The surface that this binder covers on its target, a bacterial DUF7684 domain-containing protein, is built around an exposed β-strand. Aromatic and other nonpolar side chains lie along and beside the strand, while the surrounding helices and loops carry many acidic groups. The binder, a 63-residue minibinder, pairs its first strand with the target's strand and lays a helix alongside.

Target sequence: MQRVPTYLHLLPDGELPRWLANGPFRCVVIVQADVSPDWRSKLSAWMVDAGCLYMMAWGSECSRWDDAVDDANLARFDYGEIPEDKFVMTTWHEDASLVEVFWFAKELANHPSVALNDTLLLHVATNASAAEMLAAFENAKD

Starting binder sequence: MKRKKVRIIIHKAGGAYSAIWSIEGIPESLIKMENFESPEEFQKALFYLKRKFLNLPEEEEEQ

The two are predicted to dock like this:
């Protein structure tokens, strides 16, 4: 049985999450708004600090989100070698539907050193859509 | 120090997954999941490849 993901809605350039993870997690960052580079960096640092070990970016400028999480991960180790069990894997998904990304998160987004049993759906948008996002994640299939 | 952009774009066509792999200044390569023993081995390969290149310090170009 697939565990129910956590859904968090963030306003672009708004407050960072106060949510506390109960261990390492996957994060699907769903970007449906433009944000400042500084805010993207701060949220990326938050994800690394909160225990994200696999980040999947979808939406607006998703490759920049991929870069931002990589930089946050490197910064935690003073731009030296990141240990395998602290390495945050990242992918970005330009030509996929969100449902395809959710399937990827459920079936392929594994970490070789750390079991990832929890998923965060981090939705950056003007408006929340929790019920729609959670239903799409639950129903995502190959 | 310039960090190389490590690009892993996941693509699905006709039920097959692939990843487009590149680093700045190196030609794109296509890595197909069908060429691996399992989806787990595909993901493991992508992980170690990205970690290898992200952890490498960039060689200095200035004298």
């Amino acid at each position: 049985m697939q565990r129910v993901p956590t859904y968090l809605h963030l306003l672009p350039d708004g407050e960072l999450p106060r949510w506390l993870a109960n261990g390492p997690f996957r994060c699907v960052v769903i970007v449906q708004a433009d944000v400042s580079p500084d805010w993207r960096s701060k949220l990326s640092a938050w994800m690394v600090d909160a225990g994200c070990l696999y980040m999947m970016a979808w939406g607006s400028e998703c490759s920049r989100w991929d870069d931002a999480v990589d930089d946050a991960n490197l910064a935690r180790f003073d731009y030296g070698e990141i240990p395998e069990d602290k390495f945050v894997m990242t992918t970005w998904h330009e030509d996929a539907s969100l449902v395809e990304v959710f399937w990827f998160a459920k079936e392929l987004a594994n970490h070789p050193s750390v079991a990832l049993n929890d998923t965060l759906l981090l939705h950056v948008a003007t408006n929340a859509s929790a019920a729609e996002m959670l239903a799409a994640f639950e129903n995502a299939k190959d | 120090m310039k960090r190389k952009k490590v690009r892993i774009i996941i693509h699905k066509a006709g039920g097959a997954y692939s990843a487009i792999w590149s680093i700045e200044g190196i030609p794109e390569s296509l890595i197909k999941m069908e060429n691996f023993e399992s989806p787990e081995e595909f993901q493991k390969a992508l992980f170690y490849l990205k970690r290898k290149f992200l952890n490498l310090p960039e060689e200095e170009e200035e004298q």

All structures and binding outcomes described here are computed, not measured. Each candidate makes one change to the running best, initially the starting binder, and the change is carried forward only if predicted binding improves.

## Candidate 1: F47E

F47, in the binder's helix, nestles among target residues E84, F87, M89, H111 and P112. Replacing it with glutamate gives a poorer predicted binder. The model cannot place this candidate with confidence, so its contacts are uncertain. A negative charge probably fits badly in a largely nonpolar pocket bordered by the target's E84.

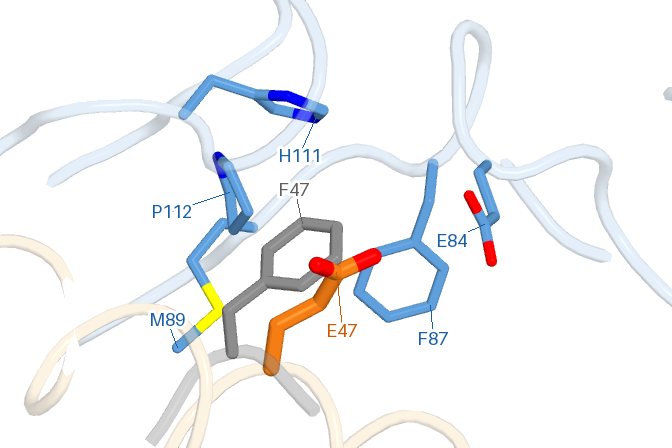
F47E beside target residues E84, F87, M89, H111 and P112, with the old side chain gray, the new one orange and the target's residues blue. Here and below, any dashes link polar atoms that lie close in one sampled model; a bond that most other predictions lack is treated as absent in the text.

## Candidate 2: R3W

The binder's loop residue R3 leans on the target's L74 and Y79 and hydrogen-bonds to the Y79 backbone. With tryptophan here, predicted binding is about the same. The ring rests against target D67 and L74, perhaps making up for the lost hydrogen bond.

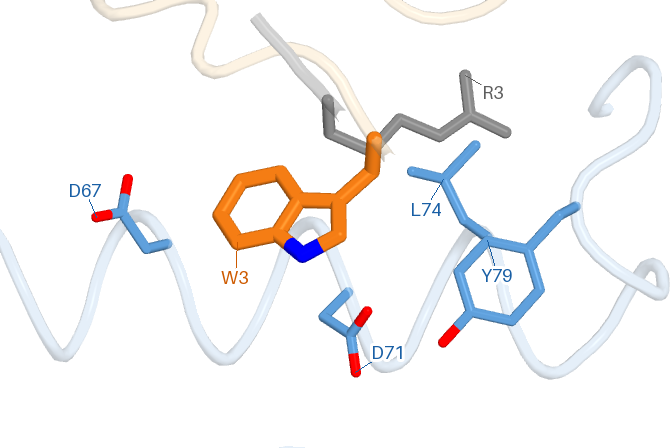
R3W with target residues D67, D71, L74 and Y79.

## Candidate 3: Y17V

Valine replaces Y17, which reaches from the binder's second strand to the target's W103 and L108. The candidate is neither a better nor a poorer predicted binder. Valine retains only the contact with W103, which the binder's K12 now also touches. A full aromatic ring seems unnecessary here.

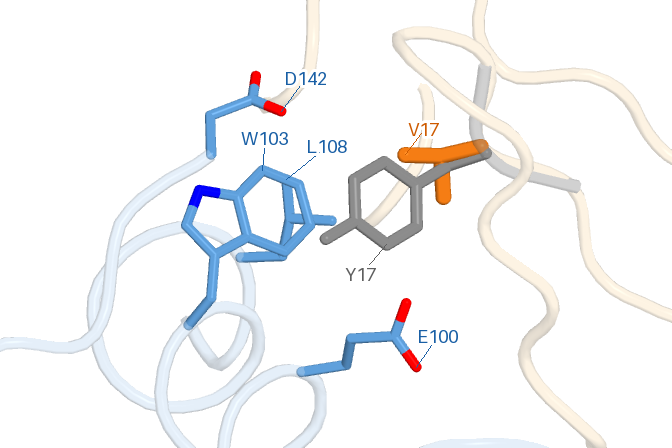
Y17V with target residues E100, W103, L108 and D142.

## Candidate 4: R7Q

In the binder's first strand, R7 lies against the target's W92. Changing it to glutamine yields a better predicted binder, which becomes the running best.

Q7 stays against W92 and forms hydrogen bonds to the target's W92, D67 and S63 backbone. Nearby, binder I8 gains contact with target M89, while binder K5 loses its salt bridge to D67. The shorter amide side chain, able both to donate and to accept hydrogen bonds, probably fits these polar groups more closely than arginine does.

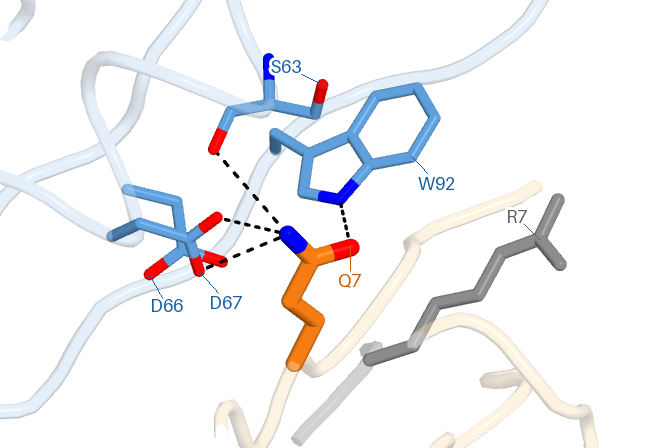
R7Q with target residues S63, D66, D67 and W92.

## Candidate 5: I10Q

Further along that strand, I10 sits against the target's T91, H93 and F104 and shares a backbone hydrogen bond with W92. Glutamine in its place makes a poorer predicted binder. Q10 only grazes T91 and F104, its backbone bond is gone, and the binder's Q7 loses its hydrogen bonds too. This suggests that the nonpolar isoleucine helps seat the whole strand.

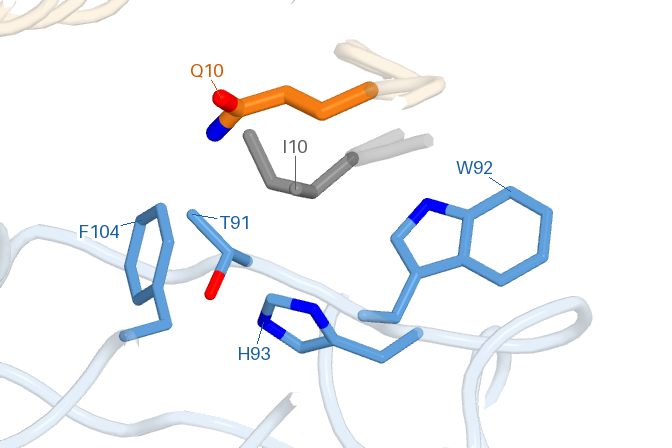
I10Q with target residues T91, W92, H93 and F104.

## Candidate 6: F47L

Leucine takes the place of F47 in the pocket formed by target E84, F87, M89, H111 and P112. The result is a comparable predicted binder. Leucine reaches the same residues, although neighbouring contacts shift: binder Y48 releases E84, and binder K44 meets P112. Taken with F47E, this suggests that the pocket needs nonpolar bulk, which need not be aromatic.

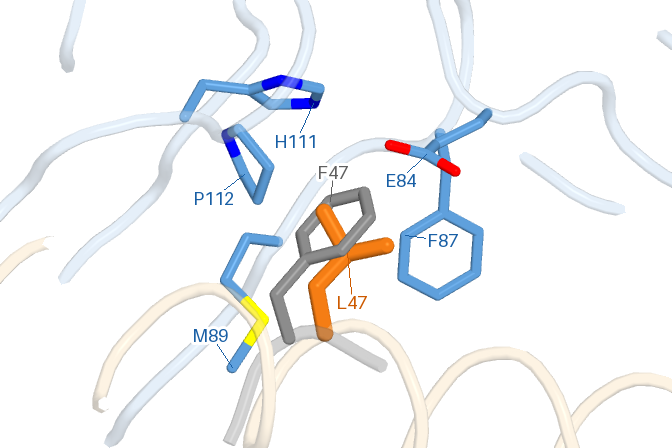
F47L with target residues E84, F87, M89, H111 and P112.

## Candidate 7: N55G

N55, in the binder's helix, touches the target's E81 and hydrogen-bonds to the backbone of I82. Reducing it to glycine leaves predicted binding essentially unchanged. G55 merely brushes target L74, so the asparagine's contacts appear to contribute little.

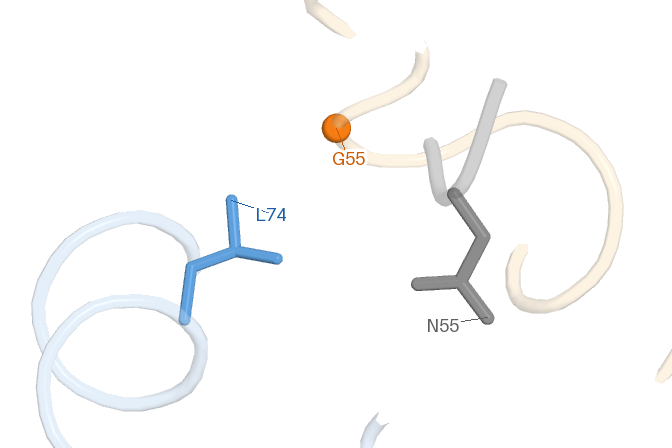
N55G near target L74, with the old binder laid onto the new pose.

## Candidate 8: Q7M

Methionine replaces the binder's Q7, which hydrogen-bonds to the target's D67, W92 and S63 backbone. This candidate is a poorer predicted binder, and glutamine stays. M7 touches the same residues without hydrogen bonding, and binder I8 loses contact with target M89. Filling the space is apparently not enough at this polar site.

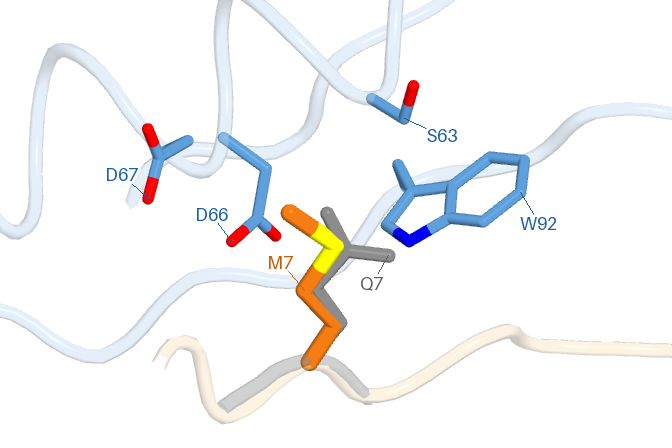
Q7M with target residues S63, D66, D67 and W92.

## Candidate 9: Y17A

In the running best, Y17 contacts the target's W103, F104 and L108. Trimming it to alanine produces a poorer predicted binder. A17 reaches only W103, which binder K12 also meets. The tolerated valine has the same partners, so contacts alone do not explain the difference. Alanine may simply cover too little of the nonpolar patch.

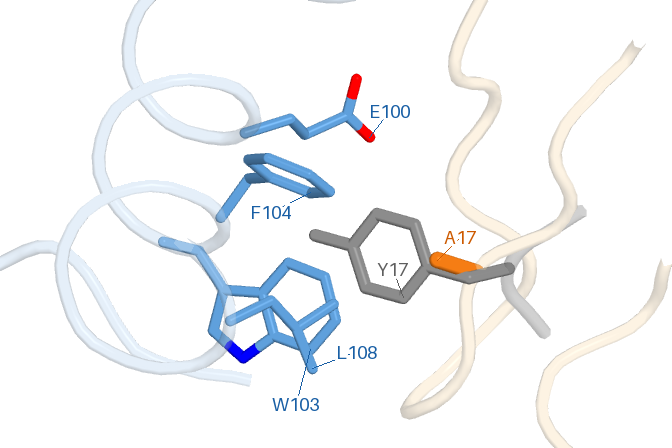
Y17A with target residues E100, W103, F104 and L108.

## Candidate 10: K50R

From the binder's helix, K50 runs across the target's F87 and M89, forms salt bridges with D66 and D70, and hydrogen-bonds to T90. The arginine version is a far poorer predicted binder.

R50 keeps all these interactions, but binder Q7 loses its hydrogen bonds to target S63 and W92, and binder I8 parts from M89. The broader guanidinium group may crowd the adjacent binder strand, though the contacts do not fully account for so large an effect.

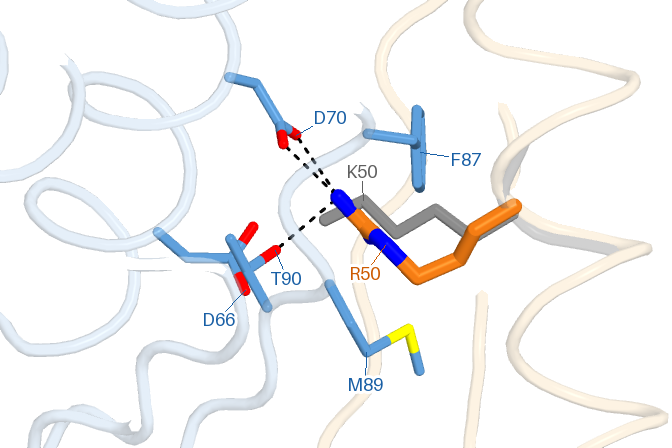
K50R with target residues D66, D70, F87, M89 and T90.

## Candidate 11: K12N

K12, in the binder's first strand, forms a salt bridge with the target's D142. Asparagine here gives a predicted binder on a par with the running best. N12 hydrogen-bonds to target E100 instead, possibly exchanging one modest polar interaction for another.

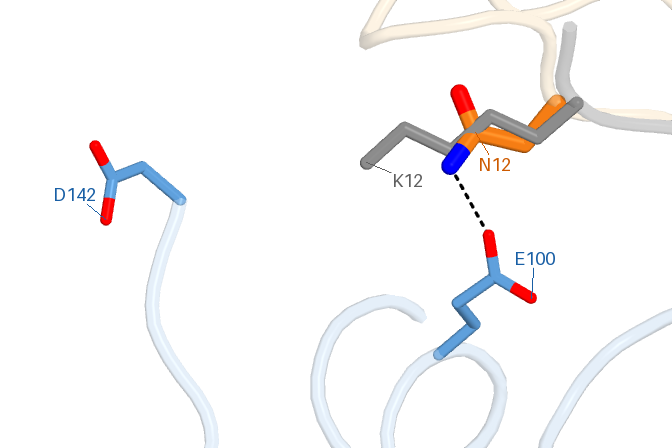
K12N with target residues E100 and D142.

## Candidate 12: R3E

Glutamate reverses the charge of the binder's R3, which touches target L74 and hydrogen-bonds to the Y79 backbone. Predicted binding hardly moves. E3 finds no lasting partner on the target, which, together with R3W, suggests that this loop position bears little load.

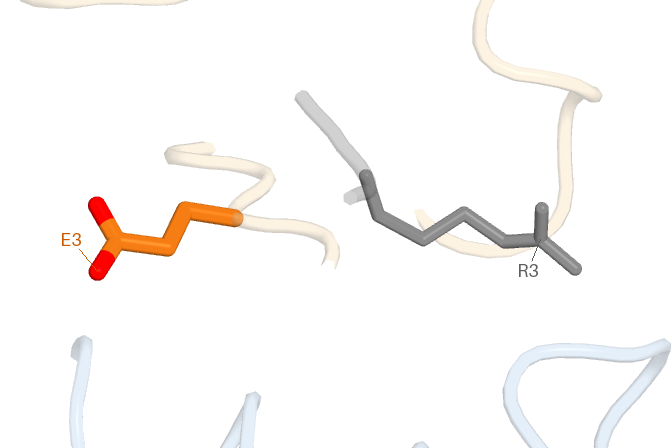
R3E, with the old binder laid onto the new pose and no target residue close enough to draw.

## Candidate 13: I10H

Histidine is substituted for I10, the binder residue resting on target T91, H93 and F104. A poorer predicted binder results. H10 still meets H93 and F104 but loses T91 and the backbone bond to target W92, and binder Q7 also loses its hydrogen bond to W92. A flat, polar ring seems a poor substitute for a branched hydrocarbon here.

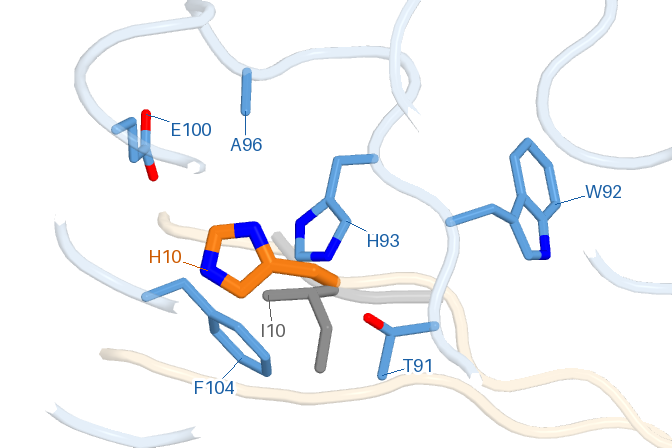
I10H with target residues including T91, W92, H93 and F104.

## Candidate 14: L54Y

The binder's helix residue L54 lies against target D70, L74 and F87. With tyrosine there, the candidate is a similar predicted binder. The ring keeps those partners and adds a hydrogen bond to D70, while binder K50 loses contact with target M89 and bonds to the T90 backbone. The site appears to have room for a larger residue without rewarding it.

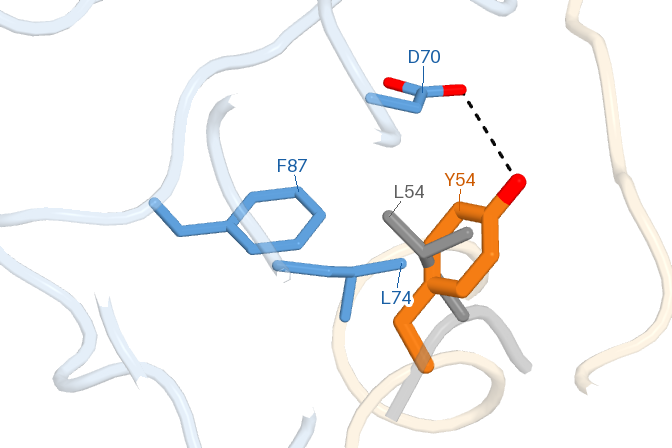
L54Y with target residues D70, L74 and F87.

## Candidate 15: I9K

I9, in the binder's first strand, rests on the target's W92. Lysine at this position makes a better predicted binder, and I9K joins R7Q in the running best.

K9 preserves the W92 contact and adds salt bridges to target E94 and D95, while binder Q7 shifts from W92 toward target D66. Lysine probably serves two purposes, its hydrocarbon stem covering the tryptophan and its charged tip reaching the acidic loop.

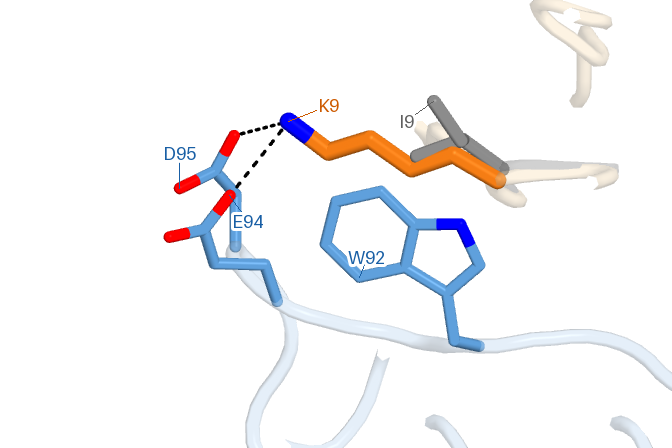
I9K with target residues W92, E94 and D95.

## Candidate 16: Y48Q

Y48, in the binder's helix, hydrogen-bonds to the target's E84 and touches P112. Exchanging it for glutamine makes no clear difference to predicted binding. Q48 has no persistent target contact, so the tyrosine's interactions seem dispensable.

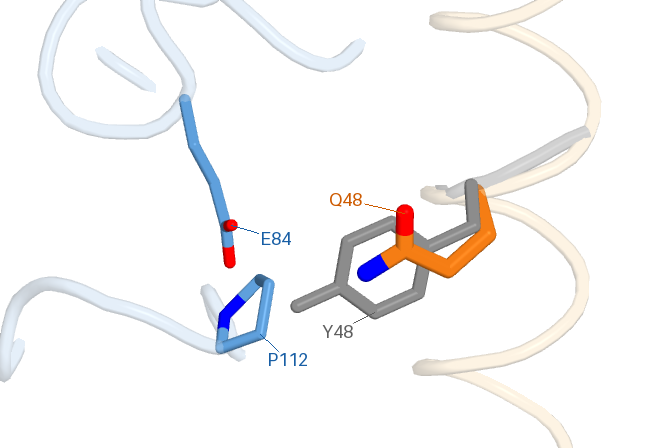
Y48Q with target residues E84 and P112.

## Candidate 17: I10K

Lysine replaces the binder's I10, which contacts target T91, H93 and F104 and pairs with the W92 backbone. The candidate is a far poorer predicted binder. K10 gives up those interactions and only skims target E100, while binder K9 loses its salt bridge to target D95. Adjacent side chains on a strand point in opposite directions, so the charge that suits position 9 probably faces an unwelcoming, largely nonpolar site at position 10.

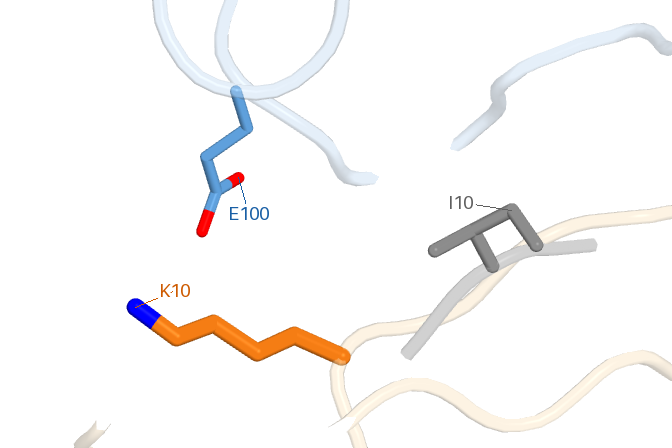
I10K near target E100, with the old binder laid onto the new pose.

## Candidate 18: V6K

V6, in the binder's first strand, makes only glancing contact with the target's D66 and D70. Changing it to lysine gives a far better predicted binder, and the change is carried forward.

K6 itself scarcely reaches D70, although binder Q7 gains hydrogen bonds to target S63 and D66. The lysine's direct contacts do not explain so large a gain. Longer-range attraction to the acidic helix, or better positioning of Q7, may contribute.

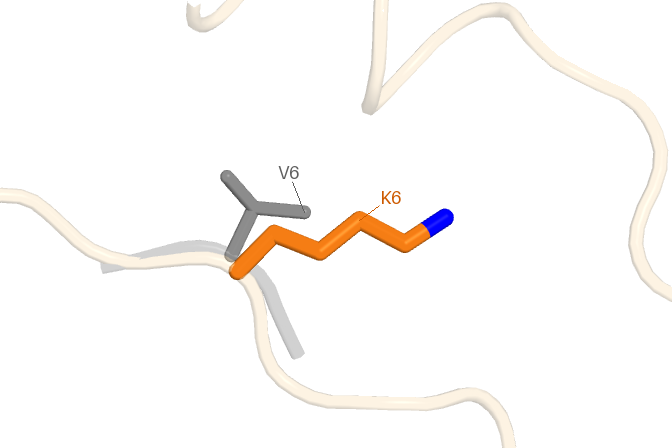
V6K, with no target residue close enough to draw.

## What the target wants from a binder

The best design overall carries V6K, R7Q and I9K and is a far better predicted binder than the start, with a confidently modelled interface.

Final binder sequence: MKRKKKQIKIHKAGGAYSAIWSIEGIPESLIKMENFESPEEFQKALFYLKRKFLNLPEEEEEQ

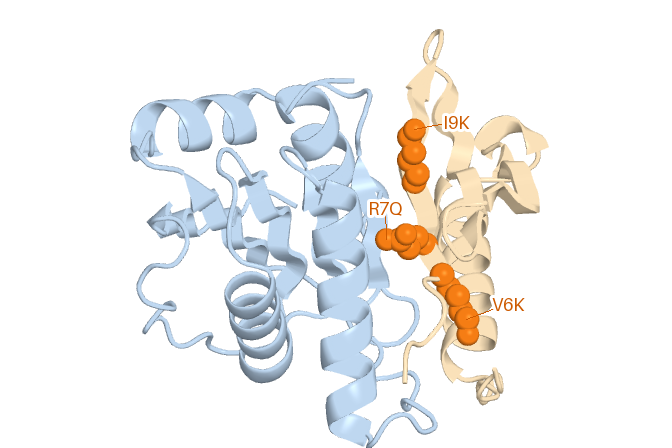
The whole final complex, with the target pale blue, the binder pale orange and the side chains that differ from the start shown as orange spheres.

The predictions favor a binder strand that pairs with the target's backbone at W92 and matches each side chain to its surroundings. Binder positions 6 and 9 do better with lysine, near the target's acidic helix and loop respectively. Position 7 favors the hydrogen-bonding glutamine over arginine or methionine. Position 10 favors nonpolar isoleucine against target T91, H93 and F104, and the predictions argue against glutamine, histidine and especially lysine there.

In the binder's helix, they favor a bulky nonpolar residue at position 47, either phenylalanine or leucine, and disfavor glutamate. Position 50 calls for lysine beside target D66 and D70, where even arginine carries a large predicted cost. On the second strand, position 17 accepts tyrosine or valine, but alanine is best avoided. Binder positions 3, 12, 48, 54 and 55 tolerate the changes tried and appear to offer the most freedom.